# Editing a nanobody against a NIPSNAP domain protein

The target was a NIPSNAP domain-containing protein from Bacillales. Its site spanned helices and strands, mixing charged and polar side chains with methionine and aromatic rings. The binder was a nanobody, with binding loops CDR1, CDR2 and CDR3.

Target sequence: MLYELRIYTIYEGRMDAIQDRFKEHTFRIFTRLGMKVVNFWIDATGQNKLYYVMEFKDMEQRQRLWEQFKNDIEWIQVKRNSEENGGLIVEKIDEYFMNHAEFFRLEN

Starting nanobody: QLQLVESGGGLVQAGGSMRLSCAASGTINLYHMGWHRQAPGKQRELVAKITFEDDDYDDSVKGRFTISRDNTKNTVYLQMNSLKVEDTAVYYCAAYPLLDKNKTYWGQGTQVTVSS

Computed backbone of the complex, before any changes:
């Protein structure tokens, strides 16, 4: 399994908009396209950042599913609508590719 | 090493259109791609960036410029419409490896000159 950590830097004043977009639309679109979110976090130190991890079979699947997402008609409309009146939401996305650490196991 | 070669630059009248191309020496399907520009006496600045999940534009070109990629031809394009004199710059193609965040590959640049 390939894991991708995504770190979003959000424009000032747009943290509620990005959270609403994920909650009301983006997670459902991910599910419809077979894109698995492992976990999702909001920055705890007052920065305009959020963090989430996606799971893919491999890099080929990661590239294919993100391209399907980018071209998805529902997503295109959602993104356009979310940015129409308040402007851009996401300033920057950083991504890191990771493997599961075999020495790590959750208790139980 | 990935090599990038820009083409399509030249002289154009204000209000005109121009399309830049960037040919890569190998597959670009593991890269984010972008266009930067450097006007005389200014620092190089991002113009547009294309990923597999999104396209991003500098505010000064939004609605006028469109970035696109063709992974089968290993080529990236910048369609520039409604050109202004202030768009005059050397335009550079850039490639950002997904698997090596410490590297950026740059082209040699192509001159775009917008005359009034």
């Amino acid at each position: 399994m390939l894991y991708e950590l995504r770190i979003y830097t959000i424009y000032e004043g747009r943290m509620d908009a990005i959270q609403d977009r994920f909650k009301e639309h983006t997670f459902r679109i991910f599910t419809r396209l077979g894109m698995k979110v492992v976990n999702f976090w909001i920055d705890a130190t007052g920065q305009n950042k959020l963090y989430y991890v996606m799971e893919f079979k491999d890099m080929e699947q990661r590239q294919r599913l993100w391209e399907q997402f980018k071209n998805d008609i529902e997503w295109i409309q959602v993104k356009r609508n979310s940015e129409e009146n308040g402007g851009l939401i996401v300033e920057k996305i950083d991504e890191y590719f990771m493997n599961h650490a075999e020495f790590f196991r959750l208790e139980n | 090493q990935l090599q990038l070669v820009e083409s399509g630059g030249g002289l154009v009248q204000a209000g005109g259109s121009m399309r830049l191309s960037c040919a890569a020496s190998g597959t670009i399907n593991l890269y984010h791609m972008g266009w930067h520009r450097q006007a005389p006496g200014k620092q190089r600045e991002l113009v547009a960036k294309i990923t597999f999940e999104d396209d991003d534009y500098d505010d000064s070109v939004k609605g006028r410029f469109t970035i696109s990629r063709d992974n089968t031809k290993n080529t990236v394009y910048l369609q520039m419409n409604s050109l202004k004199v202030e768009d005059t710059a050397v335009y550079y193609c850039a490639a950002y490896p997904l698997l090596d965040k410490n590297k950026t590959y740059w082209g040699q640049g192509t001159q775009v000159t917008v005359s009034s």

Every structure here was modelled, and every verdict on binding is a prediction from those models, not a measurement. Residues are numbered sequentially along each chain, without an antibody scheme.

In the starting design, CDR1 met target Met59, Gln63 and Glu95. CDR2 lay against the target's helical residues Arg62, Gln63, Trp66 and Lys70 and reached its strand residue Arg6, while CDR3 covered target Glu95, Tyr96 and Phe97. Each mutant was made from the current lead, initially this design, and compared with it.

## Lys101→Leu

Binder Lys101, in CDR3, formed a salt bridge with target Glu95, hydrogen-bonded to its backbone and rested against target Tyr96. Weaker binding was computed for leucine. The mutant could not be placed reliably, but leucine has no charged amine, so losing the polar links probably mattered.

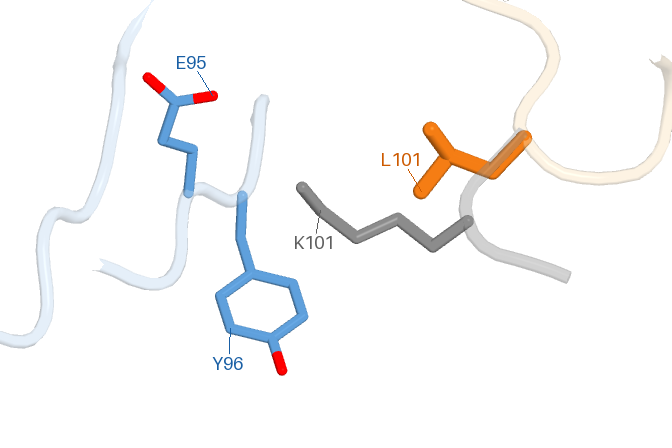
Lys101→Leu beside target Glu95 and Tyr96, with the old side chain gray, the new one orange and target residues blue. Each close-up shows one of several predicted models, with close polar atoms joined by dashes; only those that persist from model to model count as bonds in the text.

## Ile50→Pro

Ile50, in CDR2, only grazed target Lys70. With proline in place, predicted binding was weaker than for the current lead. No dependable bound structure emerged. Proline restricts the backbone and lacks an amide hydrogen, so it may have distorted the adjoining contact residues.

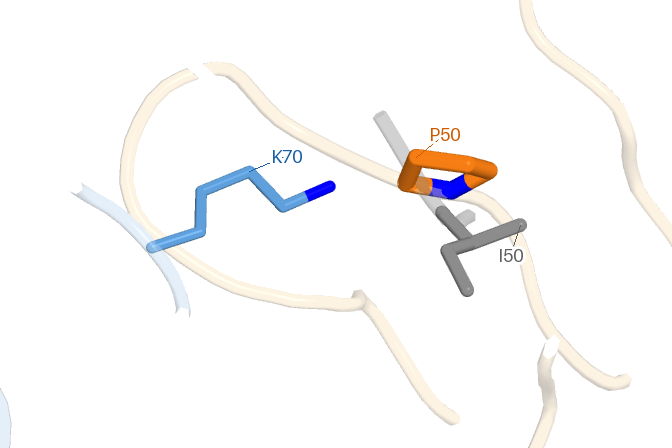
Ile50→Pro with target Lys70.

## Asp55→Ile, Leu98→Tyr and Leu99→Phe

Binder Asp55 paired with target Lys70, and both CDR3 leucines lay against target Phe97. These edits presumably made the binder inferior to the current lead. Its position became uncertain. A lost salt bridge or crowding by the larger rings could have been responsible.

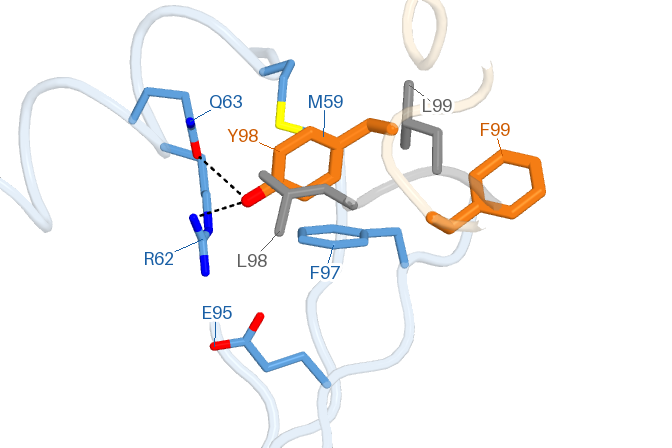
Leu98→Tyr and Leu99→Phe near target Met59, Glu95 and Phe97.

## Thr51→Gln, Phe52→Trp and Lys101→Arg

The backbone of binder Thr51 hydrogen-bonded to target Lys70, Phe52 leaned on target Gln63, and Lys101 engaged target Glu95 and Tyr96. By prediction, this mutant may well have bound less tightly than the current lead. Its contacts were unresolved. All three replacements were larger, suggesting a poor fit, though none could be blamed individually.

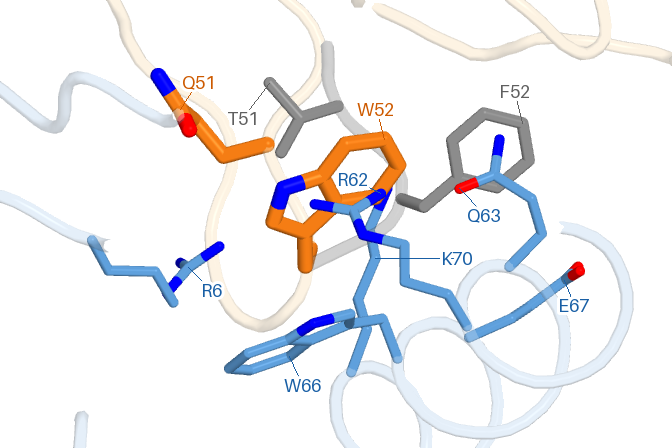
Phe52→Trp and Thr51→Gln, laid onto the earlier design's pose, near target Gln63, Trp66 and Lys70.

## Thr104→Ile

Thr104, in CDR3, had no lasting contact with the target. The predicted effect of isoleucine was to leave binding about as it was. It made no regular contact either, which probably explained the indifference, and the edit was not kept.

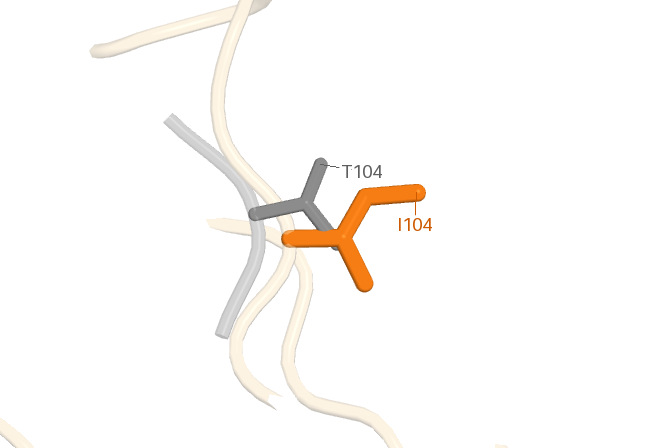
Thr104→Ile, with no target residue close enough to draw.

## Asp54→Ala

Asp54, in CDR2, brushed target Lys70 and Lys79. Essentially unaltered binding was computed for alanine. It still skimmed target Lys70, and the acid seemed to have contributed little in this design. The current lead retained Asp54.

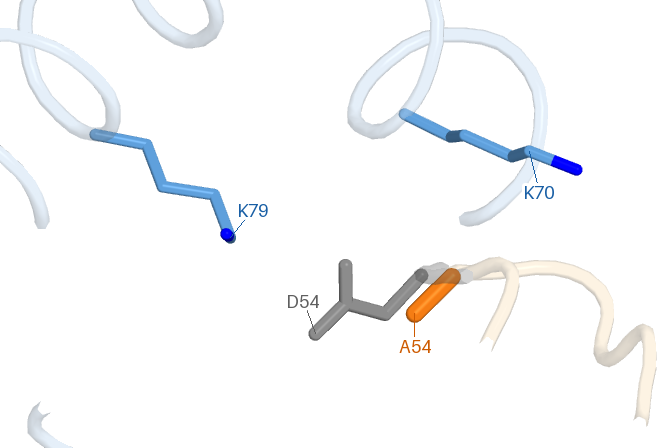
Asp54→Ala with target Lys70 and Lys79.

## Pro97→Leu

Pro97, in CDR3, made no consistent target contact. With leucine in place, modelled binding was weaker than for the current lead. The model gave no clear placement, and direct contacts did not explain the loss. Proline's rigid ring may have helped position binder Leu98 and Leu99.

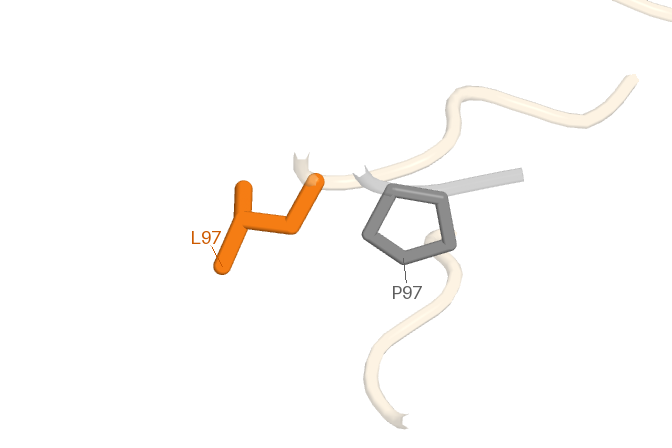
Pro97→Leu, with no target residue within drawing range.

## Glu53→Asp, Asp55→Glu and Leu99→Lys

Binder Glu53 formed salt bridges with target Arg6 and Arg62 and lay on target Trp66, but also approached the target acids Glu4 and Glu95. Asp55 paired with target Lys70, and Leu99 touched target Phe97. Together, the edits were predicted to make the binder far inferior to the current lead. No trustworthy complex emerged. Placing a charge in a hydrophobic contact may have been costly, although the altered reach of the acids could not be assessed separately.

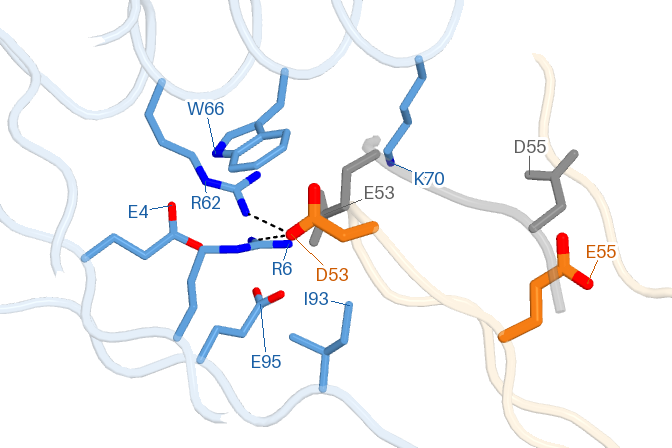
Glu53→Asp and Asp55→Glu near target Arg6, Arg62, Trp66 and Lys70.

## Asn29→Gln

Asn29, in CDR1, hydrogen-bonded through its backbone to target Gln63. Taken alone, the glutamine mutant was expected to bind about as tightly as the current lead. The bond survived, presumably because it needed no particular side chain. Binder Lys101 lost its salt bridge to target Glu95 without evident cost, and the edit was not adopted.

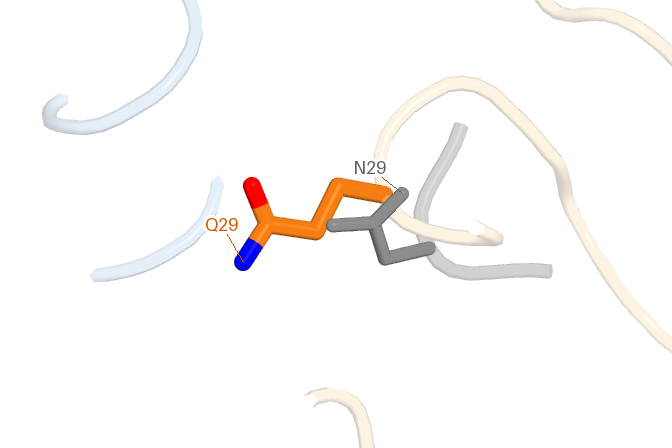
Asn29→Gln, shown without target residues.

## Asp54→Tyr, Asp55→Gly and Leu99→Ile

Binder Asp54 lightly touched target Lys70 and Lys79, Asp55 bridged to target Lys70, and Leu99 met target Phe97. The computed effect of these edits was to weaken binding greatly. The bound arrangement was uncertain. Removing neighbouring acids near the target lysines was one plausible cause, alongside a looser backbone and a reshaped hydrophobic contact.

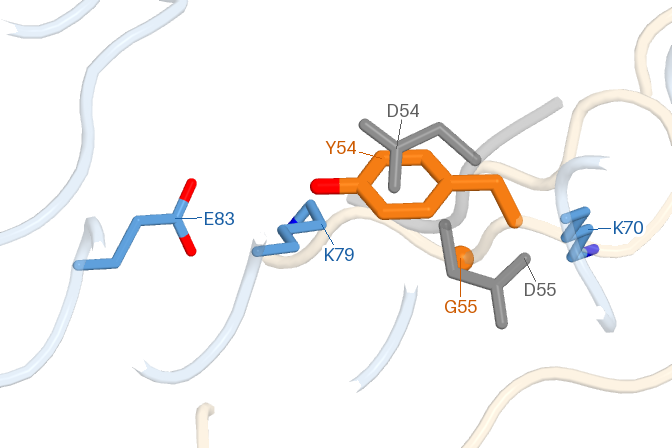
Asp54→Tyr and Asp55→Gly, laid onto the earlier design's pose, near target Lys70, Lys79 and Glu83.

## Phe52→Tyr

Phe52, in CDR2, rested against target Gln63. Tighter binding was computed for tyrosine, and this mutant became the current lead. The ring kept the same partner, so the contacts did not explain the gain. The added hydroxyl may have suited the polar helix surface.

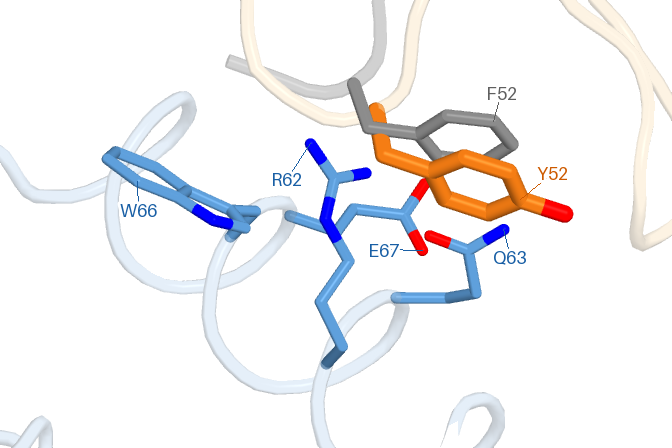
Phe52→Tyr with target Arg62, Gln63, Trp66 and Glu67.

## Leu30→Gly, His32→Gly and Asp54→Ile

In CDR1, Leu30 lay on target Met59 and His32 hydrogen-bonded to target Glu95; in CDR2, Asp54 grazed target Lys70. With these edits in place, predicted binding was far weaker than for the current lead. The mutant found no convincing position. The glycines removed contacting side chains and probably loosened CDR1, while the isoleucine's share remained unknown.

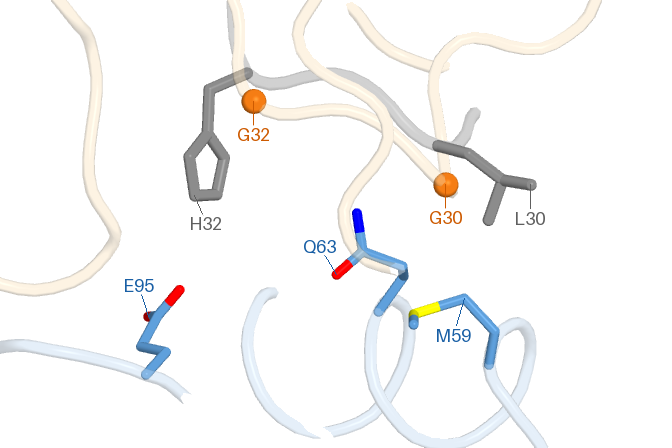
Leu30→Gly and His32→Gly with target Met59, Gln63 and Glu95.

## Leu30→Asn, Thr51→Gly and Glu53→Asp

Binder Leu30 touched target Met59, and the Thr51 backbone bonded to target Lys70. Glu53 engaged target Arg6, Arg62 and Trp66 while lying near target Glu4 and Glu95. In predicted binding, these edits made the mutant far superior to the current lead, and all three were carried forward.

Asn30 stayed against target Met59 and added a hydrogen bond to target Gln63, while Gly51 preserved the backbone bond. The shorter Asp53 kept target Arg6 and Trp66, giving up the Arg62 bridge but escaping the nearby acids. Binder Leu98 and Leu99 now also reached target Met59, and Leu98 met target Glu95. Reduced repulsion and closer seating were plausible reasons, though no single edit could be credited. Glu53→Asp had also appeared in a much poorer mutant, so the surrounding sequence evidently mattered.

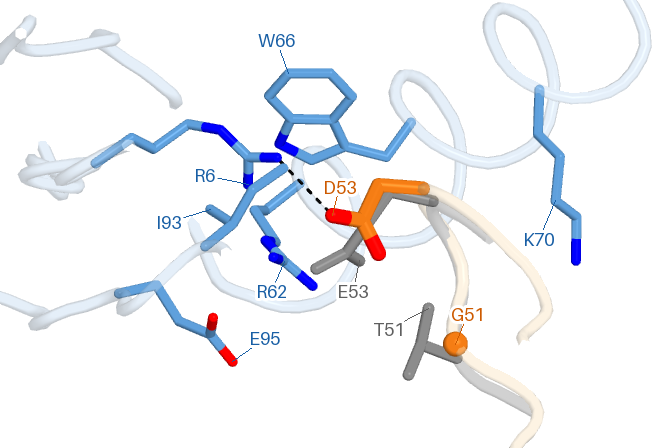
Glu53→Asp and Thr51→Gly near target Arg6, Arg62, Trp66, Lys70 and Glu95.

## Asn102→Ser

Asn102, in CDR3, had no regular partner on the target. Taken alone, the serine mutant was predicted to bind about as tightly as the current lead. Serine found no partner either, and binder Lys101 lost its packing against target Glu95 with little apparent consequence. The edit was set aside.

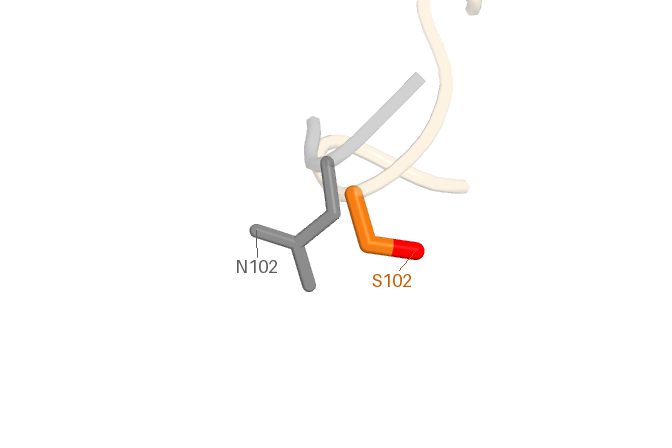
Asn102→Ser, with no target residue near enough to show.

## His32→Lys

By now, binder His32 only brushed target Glu95. The modelled effect of lysine was to weaken binding sharply. Lys32 gained a salt bridge to that glutamate, but binder Lys101 stopped packing against it. The two lysines may have competed for one acid, illustrating how a new salt bridge can disturb an existing arrangement.

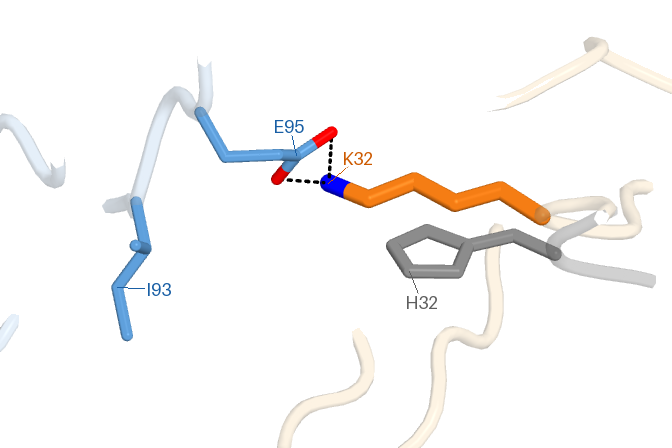
His32→Lys with target Ile93 and Glu95.

## Tyr52→Phe

Binder Tyr52 now lay against target Gln63 and Glu67, sharing a backbone-to-backbone hydrogen bond with the latter. Weaker binding was computed for the return to phenylalanine. Those contacts persisted, although binder Leu98 lost its packing with target Glu95. The hydroxyl again seemed useful, perhaps by subtly influencing how the binder sat.

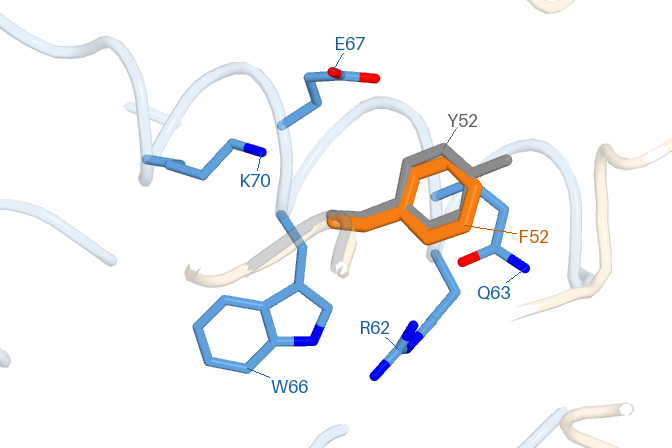
Tyr52→Phe near target Gln63, Trp66 and Glu67.

## His32→Asn

Binder His32 still made only glancing contact with target Glu95. With asparagine in place, predicted binding was stronger than for the current lead, and the edit was kept. Asn32 touched the glutamate just as lightly, so the contacts offered no explanation. A small, neutral polar residue may have left more room for binder Lys101.

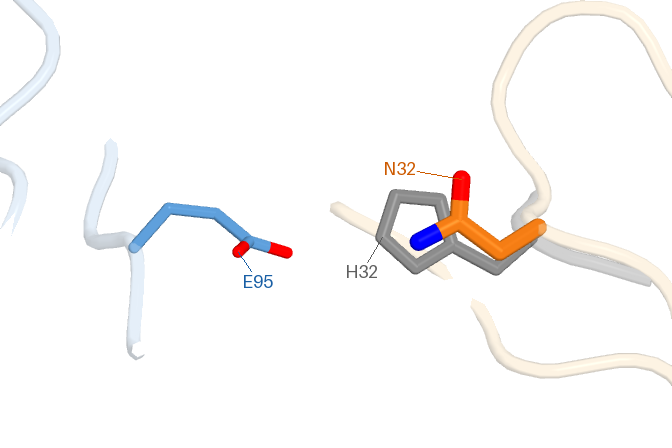
His32→Asn with target Glu95.

## Asn30→Gly, Tyr52→Phe and Asp53→Glu

Binder Asn30 engaged target Met59 and Gln63, Tyr52 met target Gln63 and Glu67, and Asp53 held target Arg6 and Trp66. These edits presumably made the binder far inferior to the current lead in the modelled complex. Gly30 merely grazed target Gln63, and Phe52 lacked the backbone bond. Glu53 regained target Arg62 but again approached target Glu4 and Glu95. That last acid also lost its packing with binder Leu98 and Lys101 and its bridge to Lys101, suggesting that the disturbance spread to CDR3.

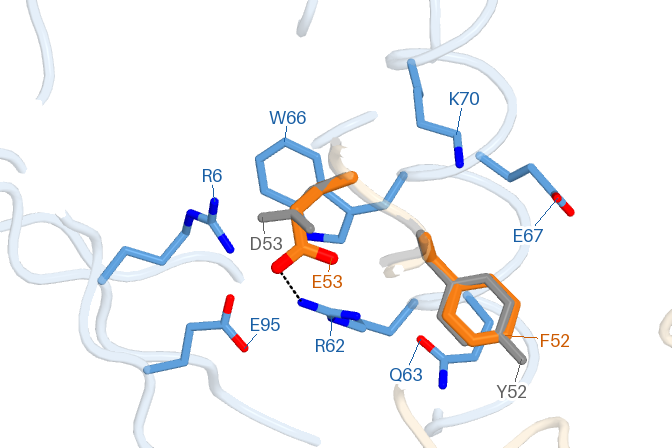
Tyr52→Phe and Asp53→Glu near target Arg6, Arg62, Glu67 and Glu95.

## Tyr52→Phe, Asp53→Glu and Asp54→Ala

Binder Tyr52 rested on target Gln63 and Glu67, Asp53 engaged target Arg6 and Trp66, and Asp54 now formed a salt bridge with target Lys79. This mutant was expected to bind far less tightly than the current lead. Phe52 lost its packing against target Glu67, Ala54 lost the bridge, and Leu98 drew away from target Glu95. Glu53 added target Arg62 but sat near target Glu95. Renewed repulsion and lost contacts probably combined, in unknown proportions.

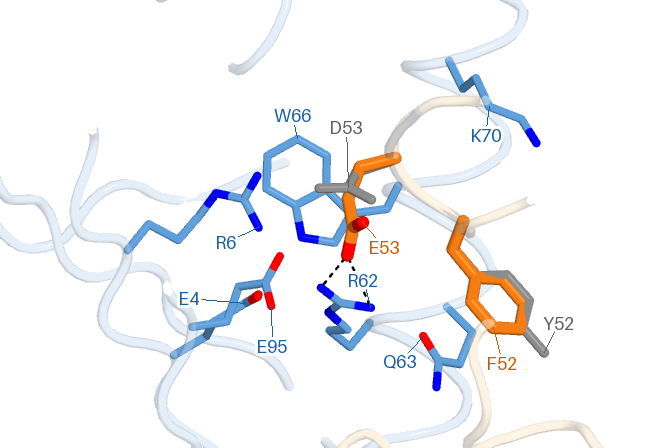
Tyr52→Phe and Asp53→Glu near target Glu4, Arg6, Arg62, Trp66 and Glu95.

## The final design

The best design was the His32→Asn mutant, which also carried Leu30→Asn, Thr51→Gly, Phe52→Tyr and Glu53→Asp. Its interface was modelled with confidence, and its predicted binding was far stronger than that of the starting design.

Final nanobody: QLQLVESGGGLVQAGGSMRLSCAASGTINNYNMGWHRQAPGKQRELVAKIGYDDDDYDDSVKGRFTISRDNTKNTVYLQMNSLKVEDTAVYYCAAYPLLDKNKTYWGQGTQVTVSS

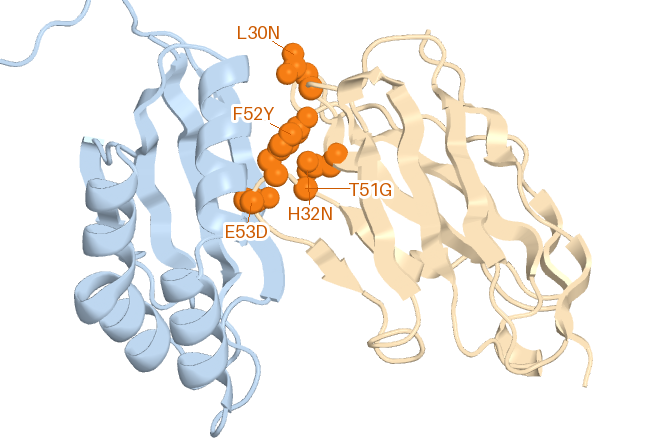
The final complex, with the target pale blue, the binder pale orange and side chains that differ from the start as orange spheres.

## What this target wants from a binder

The predictions favor an acidic CDR2, with Asp53, Asp54 and Asp55 facing target Arg6, Lys79 and Lys70, respectively. Length appears to matter at binder position 53, where aspartate reaches its partner without crowding the target's acids, although its benefit was seen only together with Asn30 and Gly51. At binder position 52, they prefer tyrosine to phenylalanine against target Gln63 and Glu67.

In CDR3, they favor retaining Leu98 and Leu99 over target Met59 and Phe97, and Lys101 at target Glu95. In CDR1, they favor compact, neutral polar side chains, with Asn30 bonding to target Gln63 and Asn32 beside target Glu95. Binder positions 29, 102 and 104 each tolerated the one replacement tried.

The predictions argue against lysine at binder position 32, proline at 50, and leucine at 97 or 101. They also disfavor combinations that strip the CDR1 side chains or alter Asp55 together with the CDR3 leucines.